The antibody Fv covers a mixed surface on the flagellar biosynthesis repressor FlbT from Hyphomonas: a largely polar stretch of loop and helix, a helical face rich in hydrophobic side chains, and a small patch of strand residues. All structures and binding effects described here are computed, and none is measured.

Target sequence: MPLKLSLKPGETFVVNGAVVRNGDRRGVLLLENQARVLREKDILRPTDATTPVRRAYFAVMQMYLLGEIDGPAYTQAAEAITTLLATVQSPAEREAVLEISADVAAADLYRALSRCRKLMALETNGAG

Starting design: VH: QVQLQESGPGLVKPSETLSLTCTVSGFPVSRSHYHWVRQAPGKGLEWLGVINTSGNTYYNTPFTSRLTISVDTSKNQFSLKLSSVTAADTAVYYCARDEDYALAHWGQGTLVTVSS VL: EIVLTQSPDFQSVTPKEKVTITCRASQSVLRNLHWYQQKPDQSPKLLIKHADILHSGIPSRFSGSGSGTDFTLTINSLEAEDAATYYCQQTFLTPFTFGQGTKLEIK

Co-folded model of the target and the binder:
Amino acid sequence: MPLKLSLKPGETFVVNGAVVRNGDRRGVLLLENQARVLREKDILRPTDATTPVRRAYFAVMQMYLLGEIDGPAYTQAAEAITTLLATVQSPAEREAVLEISADVAAADLYRALSRCRKLMALETNGAG
Amino acid sequence: QVQLQESGPGLVKPSETLSLTCTVSGFPVSRSHYHWVRQAPGKGLEWLGVINTSGNTYYNTPFTSRLTISVDTSKNQFSLKLSSVTAADTAVYYCARDEDYALAHWGQGTLVTVSS
Amino acid sequence: EIVLTQSPDFQSVTPKEKVTITCRASQSVLRNLHWYQQKPDQSPKLLIKHADILHSGIPSRFSGSGSGTDFTLTINSLEAEDAATYYCQQTFLTPFTFGQGTKLEIK
């Protein structure tokens, strides 16, 4: 199934290590093959990974962007996810973390990142 | 004005632990990111690791089992411990503070020699 | 890890010449690339941050350009005090990495 990528005017992406910027119109790209794709706004810098969910996101993001599904990057991600699982308090959050873990084990890193971002959004909304 | 100053022993025996401290002046140590960088004689710069404002660390891959970076907020210092040193760890060691990830502030560096 | 390769390794140059140093990353670092100058027996000094932003106090003869994988440091009208070793550094993914360095000497 090709990945559909909806584009806002001027939006920037990383695609397999290349930087791509959309023109001045909305658009849709279909990626016919597997590709490492991430919107620039969704890139977390390592020194901003200050919470357990942000550390998990950063570790999975490194796996994804480097194209490393095993080895040291996987070990780092597994450790970060285990730590996150130990810190979440609600059954819904725990289920979400288990889904992230399953996605990483299956190398579905794009979906794992999407699930992490949903948990990260709850931190911001709950900080009020 | 932010100032950084490394301190520690200049000579360390093989297999022992290299221990350095960076004293930070003019800024609370807990409010920024701090790095250790080293340079072997005649060689290039090698990034060792960083500690962020939450105390989380990231280390260069060869050092993950031997390196500890920590902060002492009461003394406004951060430190480096490198265990099981060999002659290959002989280098000038720099502490540095970033501004938006760029290393804008550097200590003067301290030479550490690993020798019997 | 992301490898940074600088070119040239060494260059002997005449004062007032324009000097160009390149840094190539093994994969995109976006604009997370910084340039440092190191004179003999001194600490490195930040010149350019985030590819093209001149650090405070650095002479305007220094400039940077690039994004993604290909970056350039330019020195317009080289001065004698610019004899130094220059390093690029990426801070996109850990481990952060430096290029191997470019040594400039003045004829």

Residues are numbered sequentially along each chain, not by an antibody convention.

The first step combines light-chain Leu93→Glu, Thr94→Asn and Phe96→Val in CDR-L3. Leu93 lies against target Gln62, Leu65 and Leu66, Thr94 hydrogen-bonds to target Gln62, and both Thr94 and Phe96 touch target Pro46. The predicted effect is negative, and the variant cannot be placed reliably on the target. A charge beside the target's leucines may be costly, but the mutations are not tested separately.

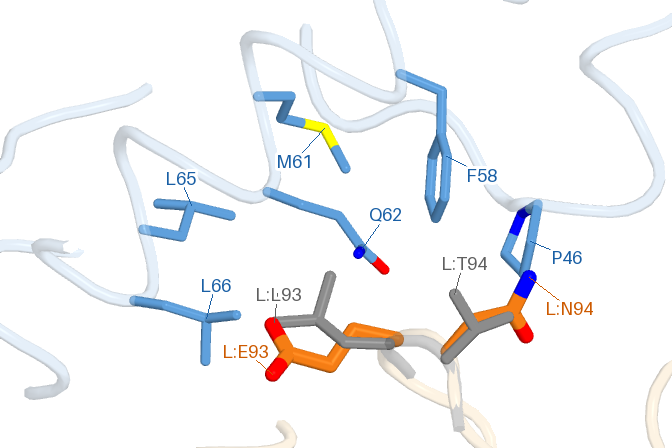
Light-chain Leu93→Glu and Thr94→Asn are overlaid on the earlier design's pose near target Pro46, Gln62, Leu65 and Leu66, with old side chains gray, new ones orange and target residues blue. Only one of the repeated predictions is pictured each time, with dashes for its possible hydrogen bonds; the text follows the consensus of the predictions, so the two can differ.

Again from the starting design, heavy-chain Tyr58→Glu replaces a CDR-H2 ring that rests against target Phe58. The variant is expected to be a weaker binder. Its binding position is uncertain, but a carboxylate is probably a poor partner for the target's aromatic ring.

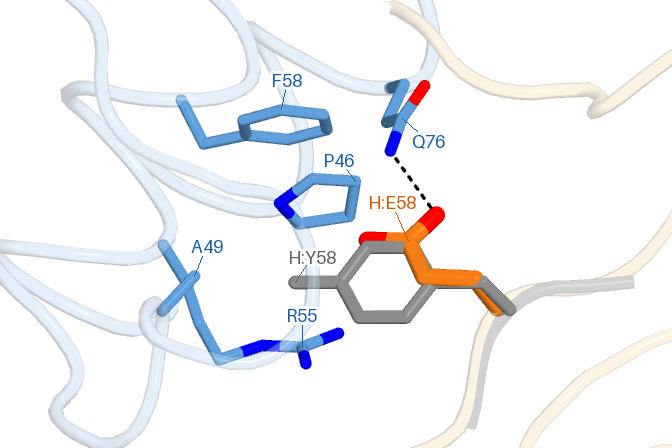
Heavy-chain Tyr58→Glu is shown with target Pro46, Ala49, Arg55 and Phe58.

Heavy-chain Asn52→Arg alters a CDR-H2 residue that only grazes target Pro46, Thr47, Ala49 and Thr50. Predicted affinity is lower, and no well-defined complex emerges. Arginine may be too long for a site so close to the target.

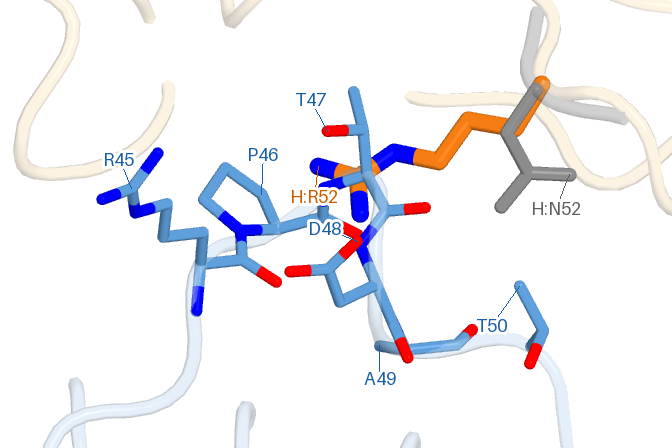
Heavy-chain Asn52→Arg is overlaid on the earlier design's pose beside target Arg45 through Thr50.

The next step joins heavy-chain Tyr101→His with light-chain Asp52→Ser and Phe96→Leu. Tyr101, in CDR-H3, contacts target Arg45 and Thr47 and hydrogen-bonds to Thr47 and Asp48. Light-chain Asp52, in CDR-L2, has no lasting contact, while Phe96 touches target Pro46. The predicted effect is positive, making this the best design so far. His101 keeps the Arg45 contact and the Thr47 bond, and Leu96 only brushes Pro46. Elsewhere, light-chain Asn32 now meets target Arg45, and heavy-chain Asn56 trades its hydrogen bond to target Arg55 for one to the Ala49 backbone. Smaller side chains may let neighbouring loops settle closer, though no single mutation can be credited.

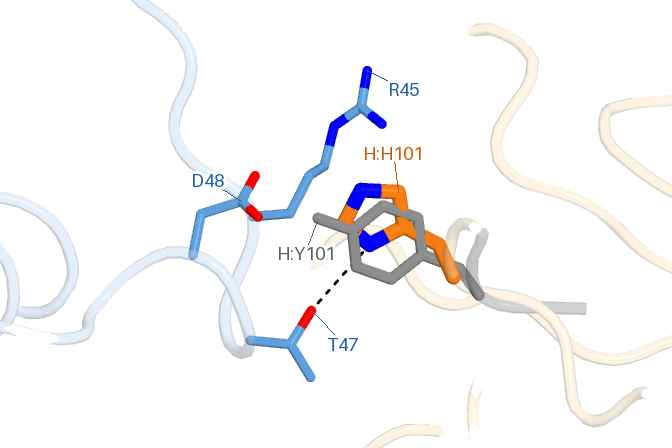
Heavy-chain Tyr101→His is shown with target Arg45, Thr47 and Asp48.

On this new background, heavy-chain Asp98→Glu lengthens a CDR-H3 side chain that scarcely reaches target Thr47. By the model, the variant is far less likely to bind. It has no dependable placement, so contacts cannot explain why so small a change costs so much.

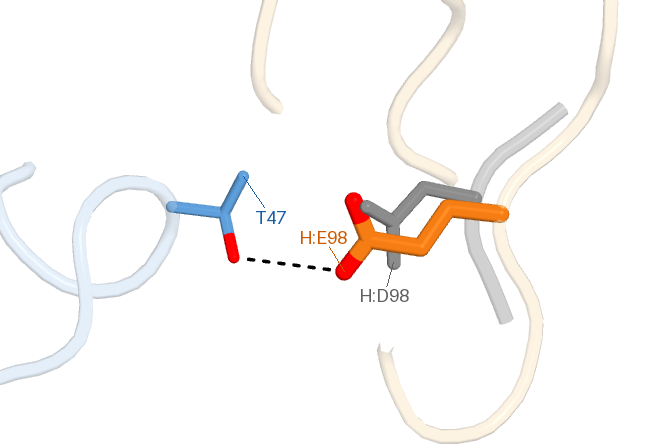
Heavy-chain Asp98→Glu is shown beside target Thr47.

Heavy-chain Tyr58→Trp is then paired with light-chain Asn32→Leu. Tyr58 now sits against target Pro46, Ala49 and Phe58, and Asn32, in CDR-L1, touches and hydrogen-bonds to target Arg45. Predicted affinity is much lower, and the bound arrangement is unresolved. Tryptophan may be too bulky, and leucine's side chain cannot hydrogen-bond to arginine; either could be responsible.

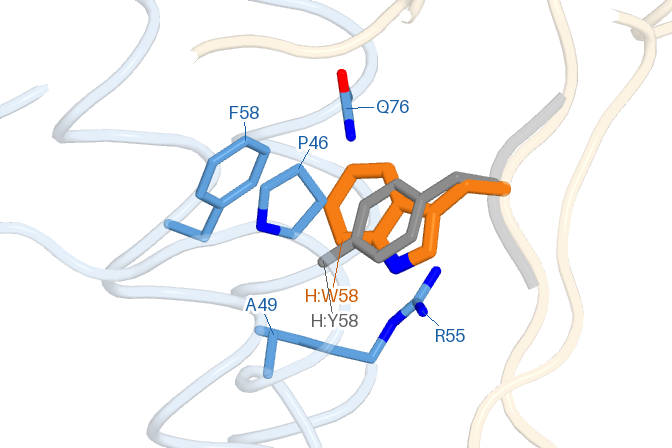
Heavy-chain Tyr58→Trp is overlaid on the earlier design's pose near target Pro46, Ala49, Arg55 and Phe58.

Light-chain Phe92→Ala changes a CDR-L3 residue lying against target Ile43 and Leu65. The result is expected to be a much weaker binder, with no reliable position on the target. A methyl group probably cannot cover the hydrophobic patch that the ring spans.

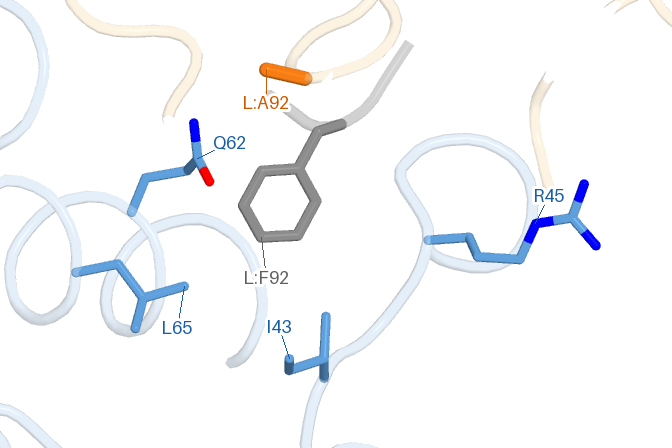
Light-chain Phe92→Ala is shown with target Ile43, Arg45, Gln62 and Leu65.

Light-chain Asn32→Asp puts a carboxylate in place of the amide that hydrogen-bonds to target Arg45. Predicted affinity is higher, and the mutation is carried forward. Asp32 forms a salt bridge with Arg45, which suggests that the gain comes from adding a complementary charge with almost no change in shape.

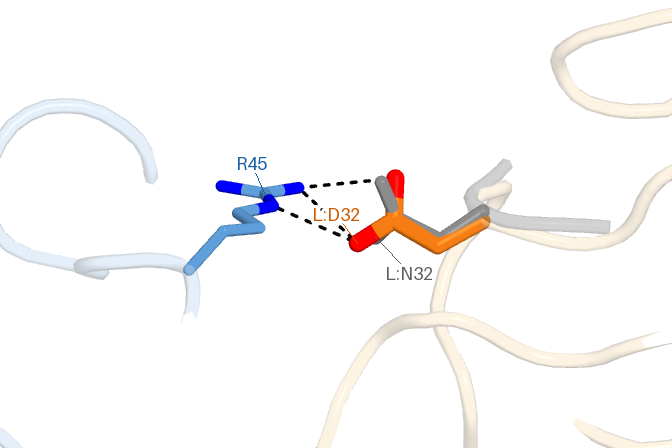
Light-chain Asn32→Asp is shown beside target Arg45.

The following step combines heavy-chain His35→Thr and Asp98→Thr with light-chain Leu30→Gln. His35, in CDR-H1, has no consistent target contact, Asp98 grazes target Thr47, and Leu30, in CDR-L1, nestles among target Val14, Val19 and Ile43. The model rates this variant less likely to bind than the best design so far. Neither threonine engages the target steadily, and Gln30 retains only Ile43, although heavy-chain His101 gains a hydrogen bond to target Asp48. Losing hydrophobic contact with the valines is a plausible cause, but it is not isolated.

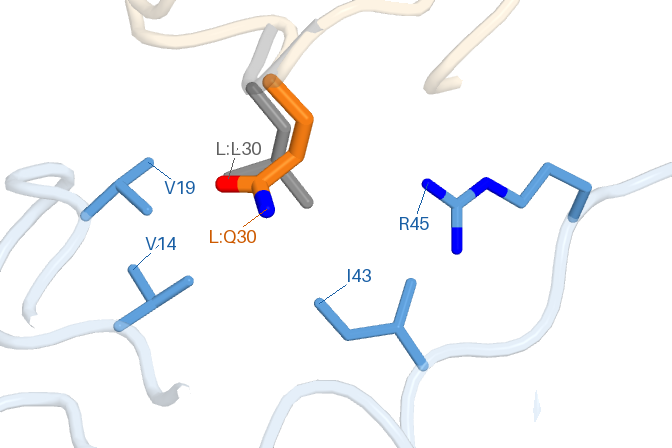
Light-chain Leu30→Gln is shown with target Val14, Val19, Ile43 and Arg45.

Heavy-chain Asp98→Glu recurs, now with light-chain Asp32 present, while Asp98 still makes only marginal contact with target Thr47. Predicted affinity is essentially unchanged, and the mutation is not kept. Glu98 touches and hydrogen-bonds to Thr47, and heavy-chain His101 bonds to target Asp48. These bonds may only repay the cost of taking polar groups out of water. The contrast with the earlier result suggests that the effect depends on the surrounding design.

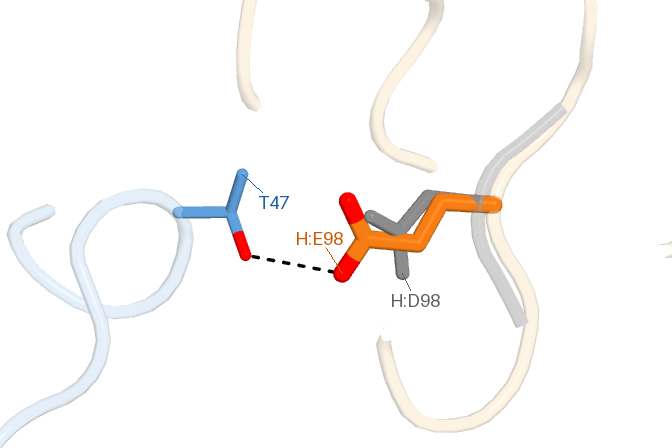
Heavy-chain Asp98→Glu is drawn with target Thr47.

Heavy-chain His33→Tyr comes next, together with light-chain Thr94→Leu. His33, in CDR-H1, rests on target Thr47. Thr94 contacts target Pro46 and Phe58 and hydrogen-bonds to target Gln62 through both its backbone and its side chain. The predicted effect is strongly negative, and no clear binding mode appears. Leucine lacks the hydroxyl that bonds to Gln62 and may crowd the site, though the tyrosine could also contribute.

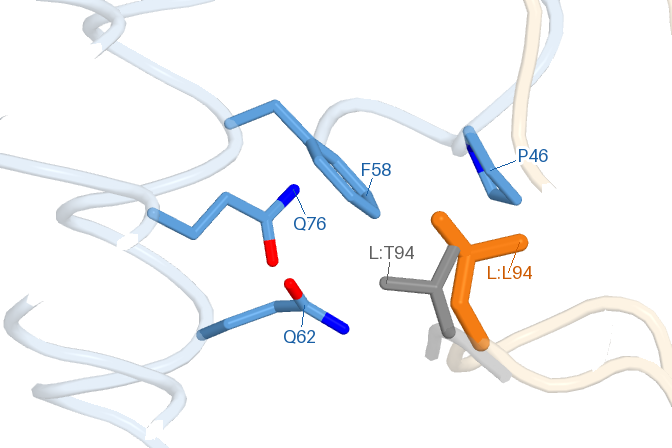
Light-chain Thr94→Leu is overlaid on the earlier design's pose near target Pro46, Phe58 and Gln62.

Light-chain Ser28→Glu changes a CDR-L1 residue that touches target Gly17 and hydrogen-bonds to its backbone. By the model, binding is about as likely as before, so serine stays. Glu28 lies along target Val14 and Gly17 without that bond, while light-chain Leu30 loses contact with Val14. The gains and losses appear to cancel.

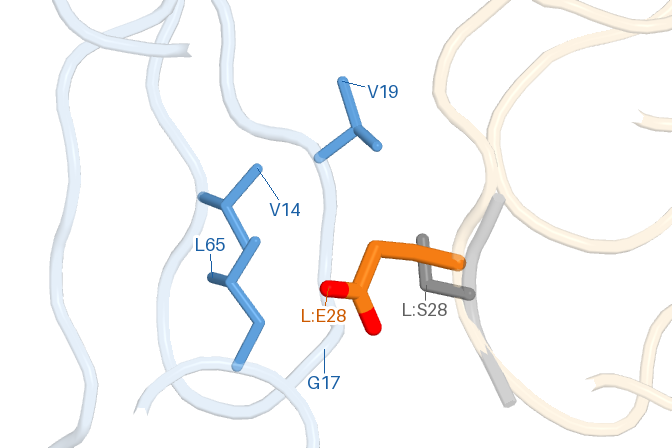
Light-chain Ser28→Glu is shown with target Val14, Gly17, Val19 and Leu65.

Heavy-chain Tyr58→Arg replaces the ring that contacts target Pro46, Ala49 and Phe58. This variant is expected to be a far weaker binder. Arg58 hydrogen-bonds to the Pro46 backbone but gives up the ring's packing. Light-chain Ser28 also loses hold of target Gly17, while heavy-chain His101 gains a bond to target Asp48. Together with the glutamate and tryptophan variants, this suggests a preference for an uncharged ring of tyrosine's size.

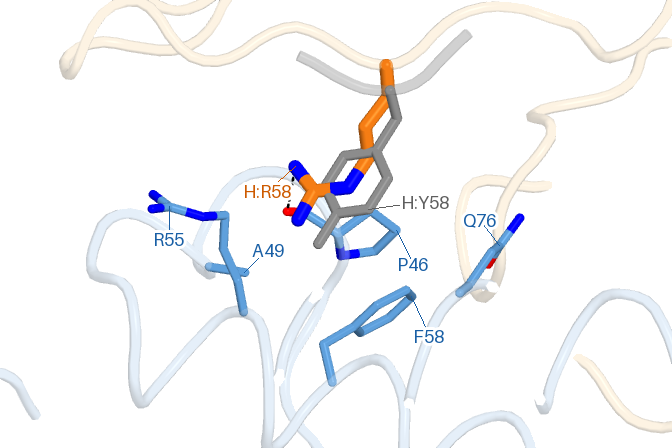
Heavy-chain Tyr58→Arg is shown with target Pro46, Ala49, Arg55 and Phe58.

Another step brings together heavy-chain His33→Tyr and Asn52→Ser with light-chain Leu93→Tyr. His33 and Asn52 both touch target Thr47, Asn52 hydrogen-bonds to the backbone of target Ala49, and Leu93 fits against target Phe58, Gln62 and Leu66. Predicted affinity is far lower. Tyr33 contacts target Thr47 and Thr50 and bonds to the Thr47 backbone, but Ser52 merely skims Thr50, and Tyr93 no longer meets Phe58. Heavy-chain Ser54 and Tyr58 also lose their packing against target Thr50 and Pro46, respectively, while light-chain Asp32 adds contact with target Arg45. A loosened CDR-H2 may explain the result, though the mutations' shares are unknown.

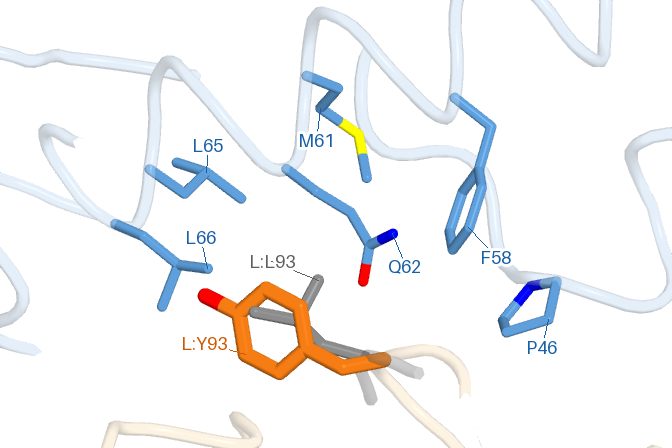
Light-chain Leu93→Tyr is shown with target Phe58, Gln62, Leu65 and Leu66.

Heavy-chain Asn56→Phe is combined with heavy-chain Asp98→Glu. Asn56, in CDR-H2, hydrogen-bonds to the backbone of target Ala49 and Thr50 and touches target Arg55, while Asp98 just reaches target Thr47. The variant is expected to be a stronger binder and becomes the best design so far. Phe56 spreads across target Thr50, Thr51, Pro52 and Arg55, Glu98 touches and hydrogen-bonds to Thr47, and heavy-chain His101 bonds to target Asp48. Because Glu98 alone is neutral on the same background, the ring's broad packing probably supplies the gain, although it may need Glu98 to do so.

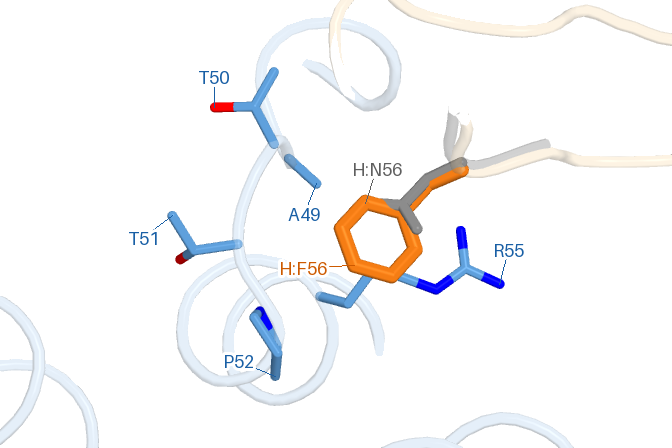
Heavy-chain Asn56→Phe is shown with target Ala49, Thr50, Thr51, Pro52 and Arg55.

This variant is the best overall, with a predicted affinity far higher than that of the starting design. It carries heavy-chain Asn56→Phe, Asp98→Glu and Tyr101→His, and light-chain Asn32→Asp, Asp52→Ser and Phe96→Leu.

Final design: VH: QVQLQESGPGLVKPSETLSLTCTVSGFPVSRSHYHWVRQAPGKGLEWLGVINTSGFTYYNTPFTSRLTISVDTSKNQFSLKLSSVTAADTAVYYCAREEDHALAHWGQGTLVTVSS VL: EIVLTQSPDFQSVTPKEKVTITCRASQSVLRDLHWYQQKPDQSPKLLIKHASILHSGIPSRFSGSGSGTDFTLTINSLEAEDAATYYCQQTFLTPLTFGQGTKLEIK

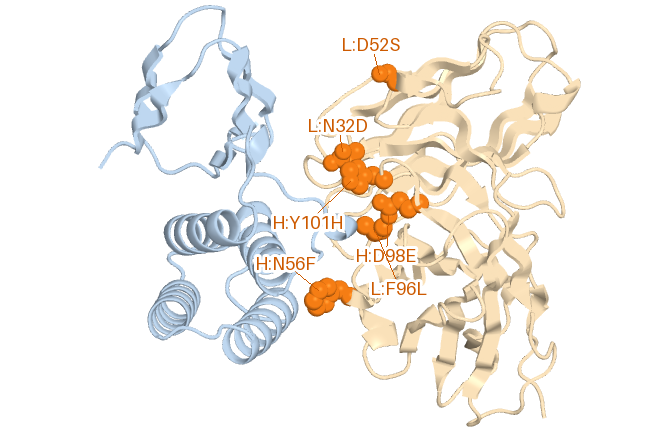
The whole final complex is shown with the target pale blue, the binder pale orange and the side chains that differ from the start as orange spheres.

Against this target, the predictions favor close-fitting hydrophobic side chains supported by well-placed polar groups. On the light chain, that means Phe92 over target Ile43 and Leu65, and Asp32 opposite target Arg45. Evidence from combined mutations also supports light-chain Leu30 on the target's strand valines, Leu93 on its helical face, and the small, hydroxyl-bearing Thr94 at target Gln62. Light-chain position 28 accepts either serine or glutamate.

On the heavy chain, the predictions favor aromatic rings in CDR-H2, with Phe56 across target Thr50 to Pro52 and Arg55, and Tyr58 against target Pro46 and Phe58. Around target Thr47 and Asp48, they favor the polar heavy-chain set of His33, Asn52, His101 and an acid at position 98, where glutamate's value depends on context. The changes to avoid are a charge at heavy-chain 58, a long arginine at heavy-chain 52 and removal of the ring at light-chain 92. Combinations that put polar groups in place of the light chain's interface leucines at 30 and 93, or that replace its Thr94, are also predicted to weaken binding.